Side-chain swaps in a nanobody designed against carnitine monooxygenase reductase

The target was the FAD-binding FR-type domain of the carnitine monooxygenase reductase subunit from Escherichia coli. The site lay mainly on its beta strands and neighbouring loops.

Target sequence: YQMFEVQVSQVEPLTEQVKRFTLVATDGKPLPAFTGGSHVIVQMSDGDNQYSNAYSLLSSPHDTSCYQIAVRLEENSRGGSRFLHQQVKVGDRLTISTPNNLFALI

Starting nanobody sequence: DVQLVESGGGLVQPGGSLRLSCAASGFTSRLGTMGWFRQAPGKEREFIGAIYLKSGDTYYAVSEKGRFTISRDNSKNTLYLQMNSLRPEDTAVYYCAASRFIPDDGYALLYGYWGQGTLVTVSS

Structure prediction before any mutation:
Amino acid sequence: YQMFEVQVSQVEPLTEQVKRFTLVATDGKPLPAFTGGSHVIVQMSDGDNQYSNAYSLLSSPHDTSCYQIAVRLEENSRGGSRFLHQQVKVGDRLTISTPNNLFALI
Amino acid sequence: DVQLVESGGGLVQPGGSLRLSCAASGFTSRLGTMGWFRQAPGKEREFIGAIYLKSGDTYYAVSEKGRFTISRDNSKNTLYLQMNSLRPEDTAVYYCAASRFIPDDGYALLYGYWGQGTLVTVSS
């Protein structure tokens, strides 16, 4: 897979523990297509640590204008999901992988 | 860049024990995590557990709790997997893996560096 930059266009609290992030291309072009059950890897840094998590794509595969991921924050989260909840805002940029559907093969 | 070499595999009787080693070399200063996976014939790679190299904290797949122990030496260049009470179902190729990052879980795509694997056969 390849890593590329996206921009956060929307952050929606769904529950007290879950936020939905909408991701769009930084260049206005369509995002790489995906199939149902695909995920992306999100790379993050809080200055001291570097995190790498996989999140399932929840948006329609027919809509290449955005991706959506749901991020659950739990008390014992190891840091990446906490970084997304606490520090990432609309307009921020994230580094993500192209979509991958290897999860569907397990 | 980074090279991982596993050793210690072989034939063992059911109920026996083995300790696997993973020697890390090359540009290891940027590694955040090292861990163990295994792959039985015809199955997907399965996460066993990992160690965060900065904190020394370990975590394990729920299914492996109690029989397998991950440790490292004081030099932090060698990772160990102690396997006890081995069963025929533990027969697999065992892989050492590493990441520059702190993965949230045991998903193999989160690990960027892999050893060649060492075969463990548990058979009477």
């Amino acid at each position: 897979y390849q890593m590329f930059e996206v921009q956060v266009s929307q952050v929606e609290p769904l529950t007290e523990q879950v936020k939905r992030f909408t991701l769009v291309a930084t260049d206005g072009k369509p995002l790489p297509a995906f199939t149902g059950g695909s995920h992306v890897i999100v790379q993050m840094s809080d200055g001291d640590n570097q995190y790498s998590n996989a999140y399932s794509l929840l948006s329609s595969p027919h809509d290449t204008s955005c991706y959506q991921i749901a991020v659950r924050l739990e008390e014992n989260s190891r840091g990446g999901s906490r970084f997304l909840h606490q520090q990432v805002k609309v307009g921020d940029r994230l580094t993500i992988s192209t979509p991958n559907n290897l999860f569907a093969l397990i | 860049d980074v090279q991982l070499v596993e050793s210690g595999g072989g034939l063992v009787q059911p109920g026996g024990s083995l300790r696997l080693s993973c020697a890390a070399s090359g540009f290891t200063s940027r590694l955040g995590t090292m861990g163990w996976f295994r792959q039985a014939p015809g199955k997907e790679r399965e996460f066993i557990g990992a160690i965060y190299l900065k904190s020394g904290d370990t975590y394990y797949a729920v299914s492996e709790k109690g029989r397998f122990t991950i440790s490292r030496d004081n030099s932090k260049n060698t990772l160990y997997l102690q396997m006890n009470s081995l069963r025929p179902e533990d027969t697999a190729v065992y892989y050492c893996a590493a990441s520059r990052f702190i993965p949230d879980d045991g998903y193999a795509l989160l690990y960027g560096y892999w050893g060649q694997g060492t075969l463990v056969t548990v058979s009477s």

All structures and binding outcomes were computational estimates, and none was measured. Residues are numbered sequentially along each chain, not by an antibody scheme. Each trial was made from, and compared with, the working design, meaning the best design up to that point.

1. K54H replaced a CDR2 lysine that hydrogen-bonded to the backbone of target Asp48. The variant ranked lower and was set aside. It could not be placed reliably on the target, so the cause remained uncertain.

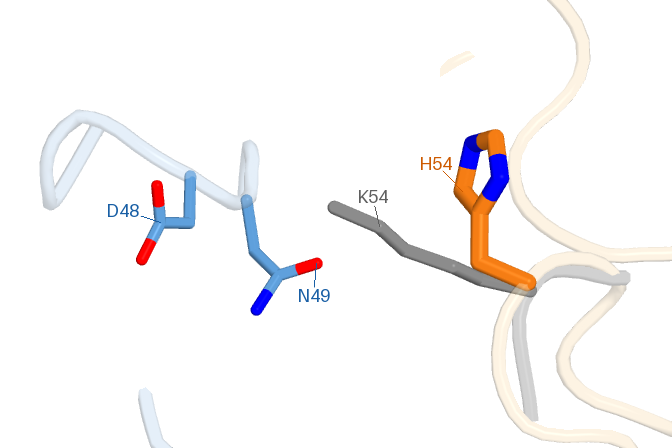
K54H beside target Asp48 and Asn49, with the old side chain gray, the new one orange and target residues blue. Throughout, dashed lines are the polar contacts of just the one model drawn; only those that persist from model to model count as bonds in the text.

2. I102H and D104Y were made together in CDR3. Ile102 had rested against target Asn49 and Tyr51 and paired backbones with Gln50 and Ser52, while Asp104 had hydrogen-bonded through its backbone to target Asn53 and Arg78. The pair was predicted to weaken binding and was dropped. No dependable model of the complex emerged, and neither swap could be blamed alone.

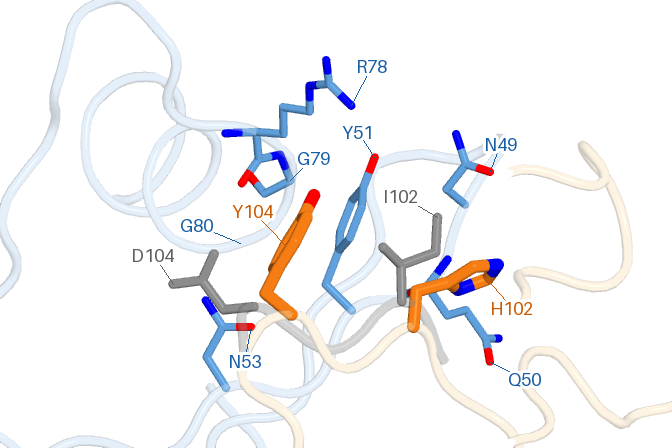
I102H and D104Y with target Asn49, Tyr51, Asn53 and Arg78.

3. D104E lengthened the aspartate lying against target Asn53 by one methylene. It was predicted to be helpful and entered the working design. Glu104 hydrogen-bonded to target Asn53 and Ser81 and to the backbones of Gly79 and Ser81, while its own backbone paired with Ser52. The extra reach probably brought the carboxylate to where a loop enters a helix, a place where free amide groups often welcome negative charge.

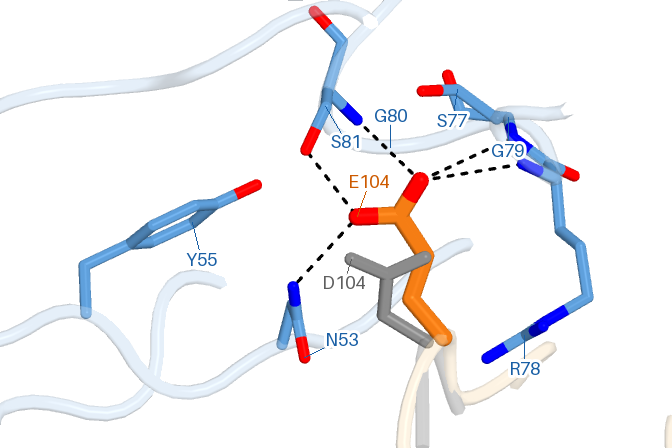
D104E with target Asn53, Gly79, Gly80 and Ser81.

4. E104Y exchanged that glutamate, bonded to target Asn53, Gly79 and Ser81, for an aromatic residue. The variant ranked far lower, so Glu104 stayed. Its pose was uncertain, but a bulky, neutral ring would plausibly suit this polar niche poorly.

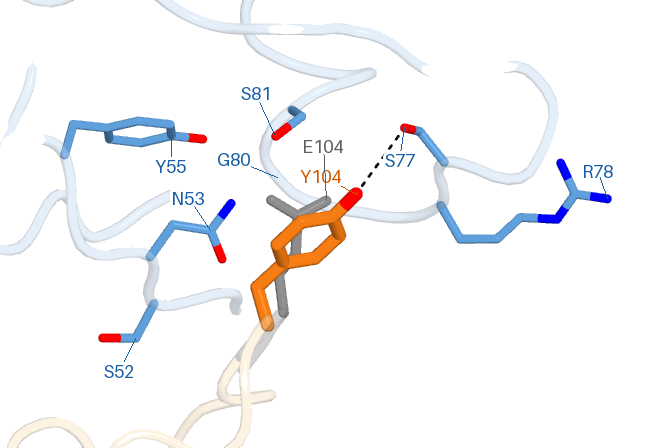
E104Y with target Asn53, Ser77 and Ser81.

5. D105Q replaced a CDR3 aspartate that only grazed target Asn53. It was predicted to strengthen binding greatly and was kept. Gln105 lay against Asn53 and hydrogen-bonded to the backbone of target Ala54. Binder Glu104 gained bonds to target Asn53 and Gly80, although binder Leu109 left target Tyr1. Unlike a carboxylate, the longer amide can donate a hydrogen bond to a backbone carbonyl, which may explain the gain.

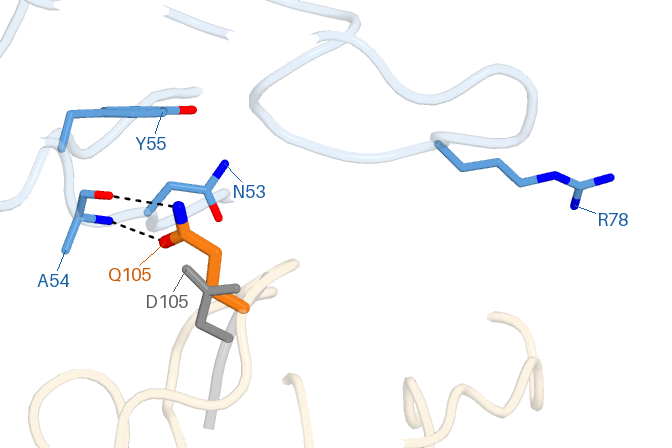
D105Q with target Asn53, Ala54 and Tyr55.

6. K54Y and I102S altered the lysine bonded to target Asp48 and the isoleucine covering target Asn49 and Tyr51. Together they were predicted to be harmful, and neither was retained. Tyr54 merely brushed target Asn49. Ser102 hydrogen-bonded to the target's Gln50 backbone but lost the packing and the Ser52 pairing. Serine may have been too small, though its effect was not isolated.

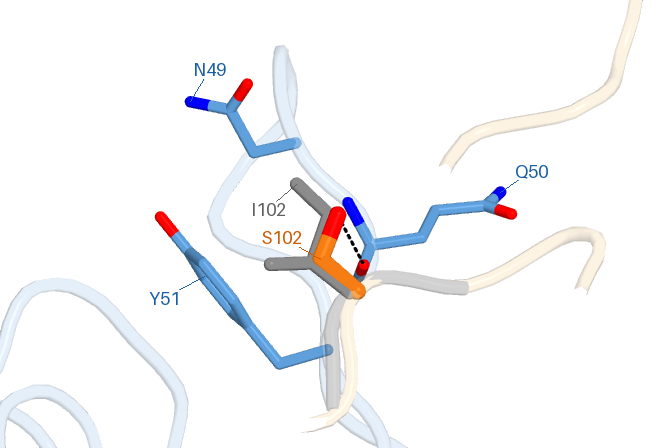
I102S with target Asn49, Gln50 and Tyr51.

7. F101Y and I102F changed adjacent CDR3 residues. Phe101 had lain across target Gln43, Gln50, Tyr51 and Ser52, with Ile102 against target Asn49 and Tyr51. This combination ranked lower and was discarded. Tyr101 lost contact with Tyr51, while Phe102 kept the packing but lost the backbone bond to Serine 52 of the target. Either enlargement might have disturbed the fit along the strand.

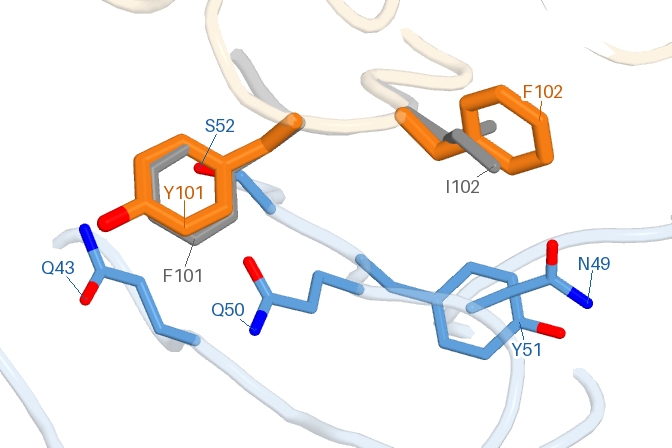
F101Y and I102F with target Gln43 and Asn49 through Ser52.

8. Y107R and L110F came later in CDR3, where Tyr107 touched target Ala54, Leu105 and Ile106, and Leu110 touched target Ile41 and Asn53. Weaker binding was predicted, and the working design stood. Phe110 added contacts with target Ser52 and Ala54, but Arg107 only skimmed target Ala54 and Leu102. Losing the ring from a nonpolar patch was a plausible cause, although the swaps were not separated.

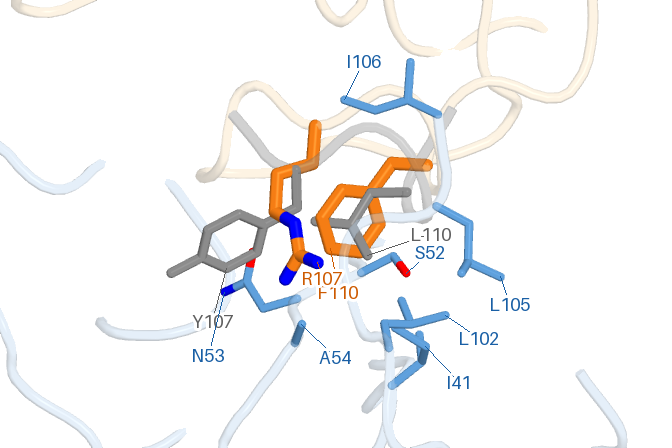
Y107R and L110F with target Ile41, Ala54, Leu105 and Ile106.

9. G106A added a methyl group to a CDR3 glycine with no lasting target contact. The swap was predicted to be harmless but was not adopted. Ala106 also stayed clear of the target, and a new contact between binder Leu109 and target His39 brought no evident benefit.

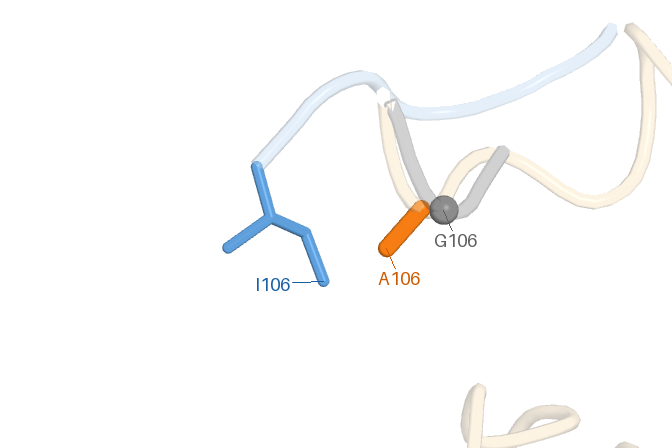
G106A with target Ile106.

10. G106K put a long, charged side chain on the same unengaged glycine. The ranking hardly moved, and glycine remained. Lys106 scarcely reached target Ile106, and binder Leu109 again met target His39. This position seemed to lie outside the main interface.

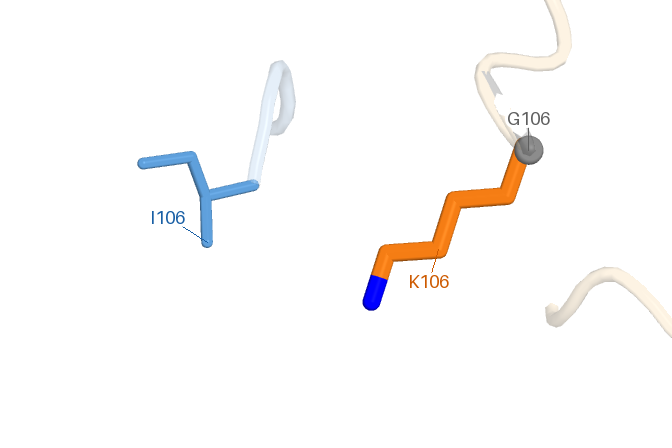
G106K with target Ile106.

11. I102Q placed an amide where isoleucine had packed against target Asn49 and Tyr51. It ranked about level and was not carried forward. Gln102 lost the contacts with target Tyr51 and Ser52 but kept the Gln50 backbone pairing. It also touched and hydrogen-bonded to Asn49, which may have offset the losses.

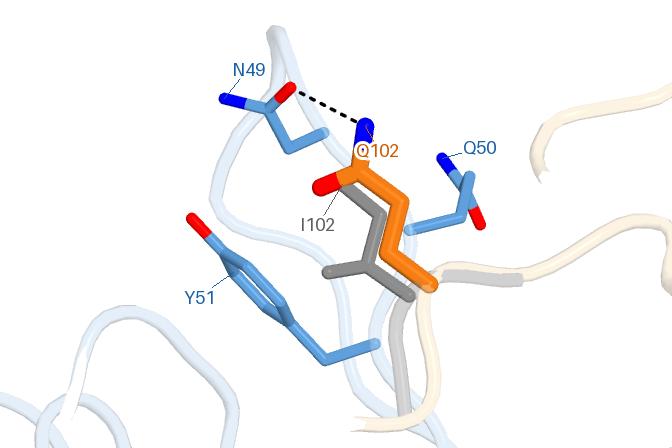
I102Q with target Asn49, Gln50 and Tyr51.

12. F101W enlarged the ring lying over target Gln43 and Gln50 through Ser52. It was predicted to be very harmful and was rejected. No reliable pose was obtained; the indole may have been too large for the surface that phenylalanine occupied.

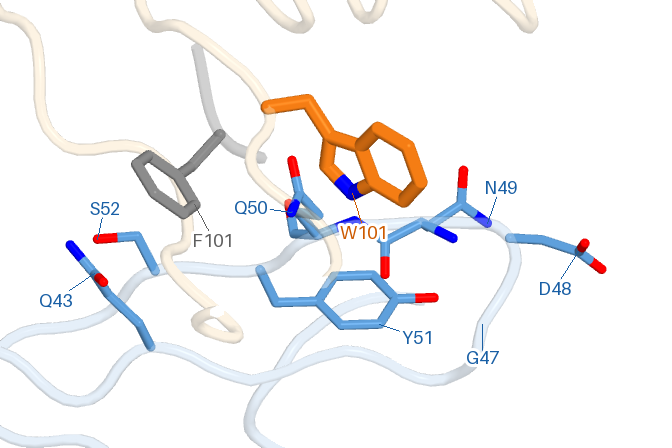
F101W laid onto the earlier design's pose, with target Gln43, Gln50, Tyr51 and Ser52.

13. D57E lengthened a CDR2 aspartate salt-bridged to target Arg78, and L109V shortened a CDR3 leucine touching target Ile41, Leu102 and Leu105. The pair ranked higher and both joined the working design. Glu57 kept the salt bridge, Val109 settled against target Tyr1 and Phe103, and the binder's framework Glu44 met target Ile106. Repacking may have helped, but this trial could not assign the credit.

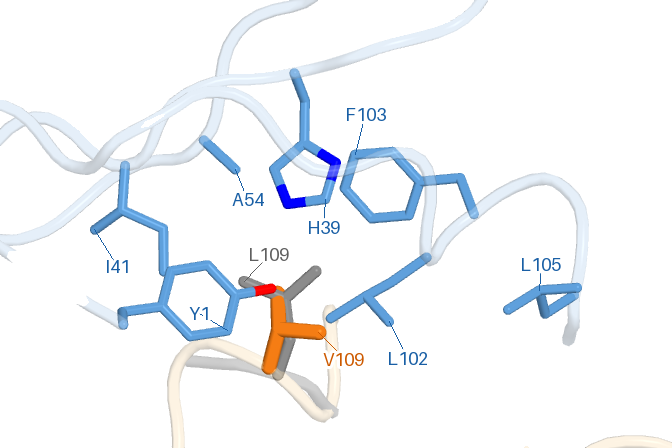
L109V with target Tyr1, Ile41, Leu102, Phe103 and Leu105.

14. I102P replaced the isoleucine whose backbone paired with target Gln50 and Ser52. It was predicted to weaken binding sharply, so isoleucine stayed. Pro102 touched Gln50 and bonded to Ser52, as binder Phe101 now did too, but the Gln50 pairing vanished and binder Tyr107 left target Ala54. Proline lacks an amide hydrogen, which probably cost the bond that the tolerated glutamine had preserved.

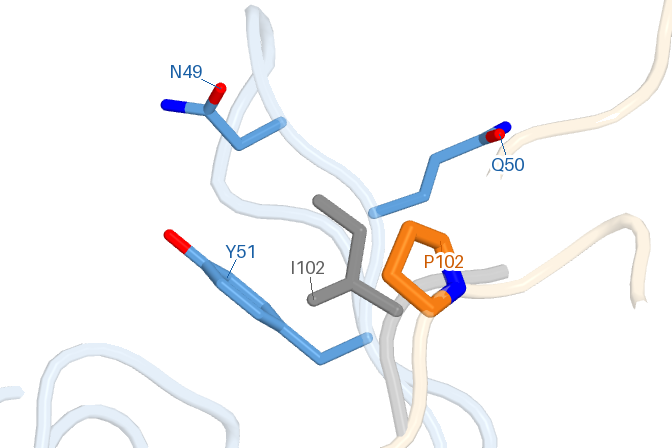
I102P with target Asn49, Gln50 and Tyr51.

15. P103L replaced a CDR3 proline in marginal contact with target Ser52 and Asn53. Predicted to be helpful, the swap was kept. Leu103 packed against Ser52, while binder Leu110 lost that contact and binder Glu104 lost its backbone bond to Asn53. Better coverage of the serine, or a less constrained backbone, may have outweighed these losses.

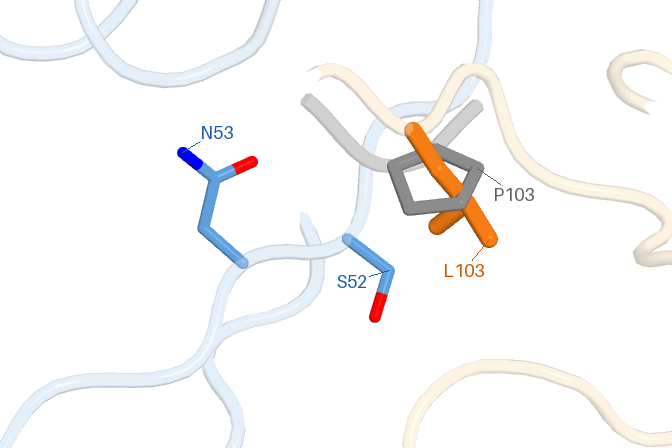
P103L with target Ser52 and Asn53.

16. V109L restored leucine where valine touched target Phe103. Predicted binding was essentially unchanged, and valine stayed. Leu109 rested on target His39 and Ile41 instead, so either aliphatic residue could apparently find partners. This hinted that D57E mattered in trial 13, although the background had since changed.

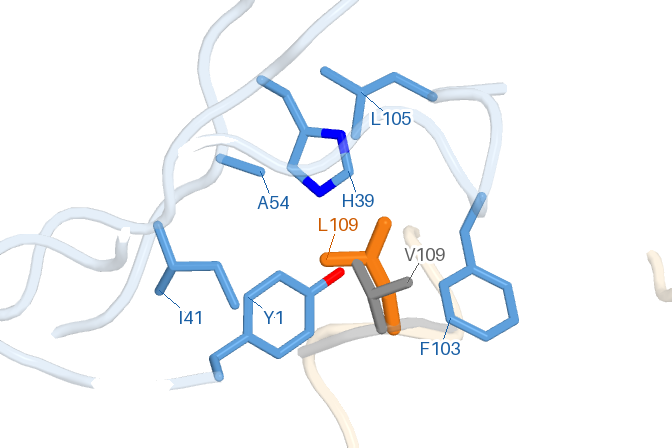
V109L with target His39, Ile41 and Phe103.

17. Q105L removed the amide that lay against target Asn53 and bonded to the Ala54 backbone. The variant ranked far lower and was dropped. Leucine still touched Asn53 but could not make the hydrogen bond. Binder Tyr107 also lost target Ile106, while binder Val109 gained target Tyr1. Together with trial 5, this suggested that the position needed a hydrogen-bond donor as well as packing.

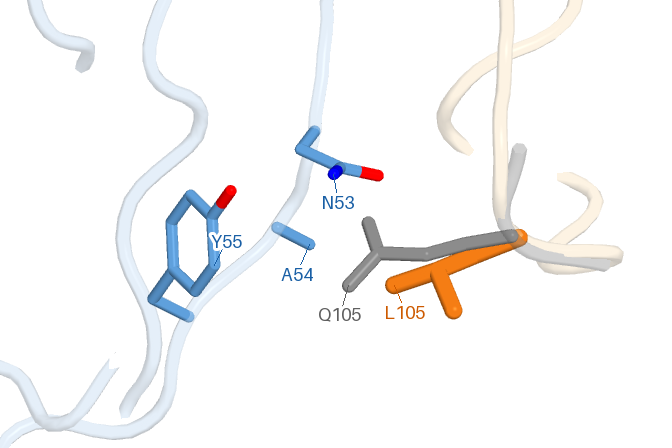
Q105L with target Asn53, Ala54 and Tyr55.

18. K54Y, now made alone, replaced a lysine that by this stage only grazed target Asn49. It was predicted to be harmless, and the working design was left unchanged. Tyr54 made only glancing contact with target Arg78. The position looked peripheral, which pointed tentatively to I102S in trial 6 but left the histidine result unexplained.

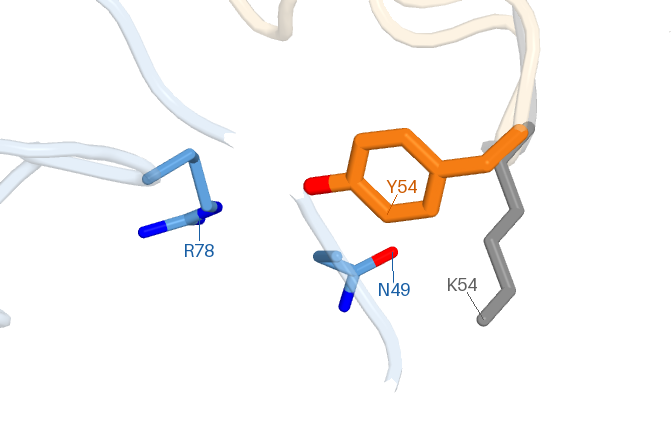
K54Y with target Asn49 and Arg78.

The best design overall was that of trial 15, which carried D57E, P103L, D104E, D105Q and L109V. It ranked far higher than the start, and its interface was predicted with confidence.

Final sequence: DVQLVESGGGLVQPGGSLRLSCAASGFTSRLGTMGWFRQAPGKEREFIGAIYLKSGETYYAVSEKGRFTISRDNSKNTLYLQMNSLRPEDTAVYYCAASRFILEQGYAVLYGYWGQGTLVTVSS

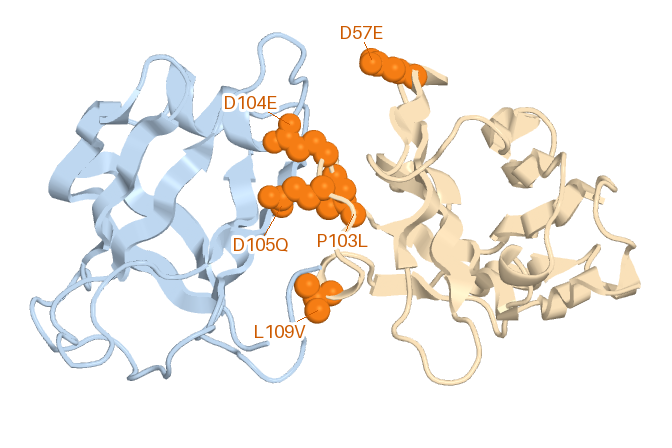
The final complex, with the target pale blue, the binder pale orange and side chains that differ from the start as orange spheres.

The predictions favored a binder whose CDR3 ran along target Gln50 to Ala54, anchored by two polar side chains. Position 104 did best as glutamate, which in the final model hydrogen-bonded to target Asn53, Ser77, Gly80 and Ser81. Position 105 did best as glutamine, reaching the target's Ala54 backbone. Before them, the models favored phenylalanine at 101, isoleucine or glutamine at 102 with its backbone paired to target Gln50, and leucine at 103.

Binder Tyr107, valine or leucine at 109, and Leu110 covered the adjoining, largely nonpolar surface, and an acidic residue at 57 could pair with target Arg78. Binder position 106 tolerated both swaps tried. The predictions argued most strongly against tryptophan at 101, proline at 102, tyrosine at 104, and leucine or aspartate at 105.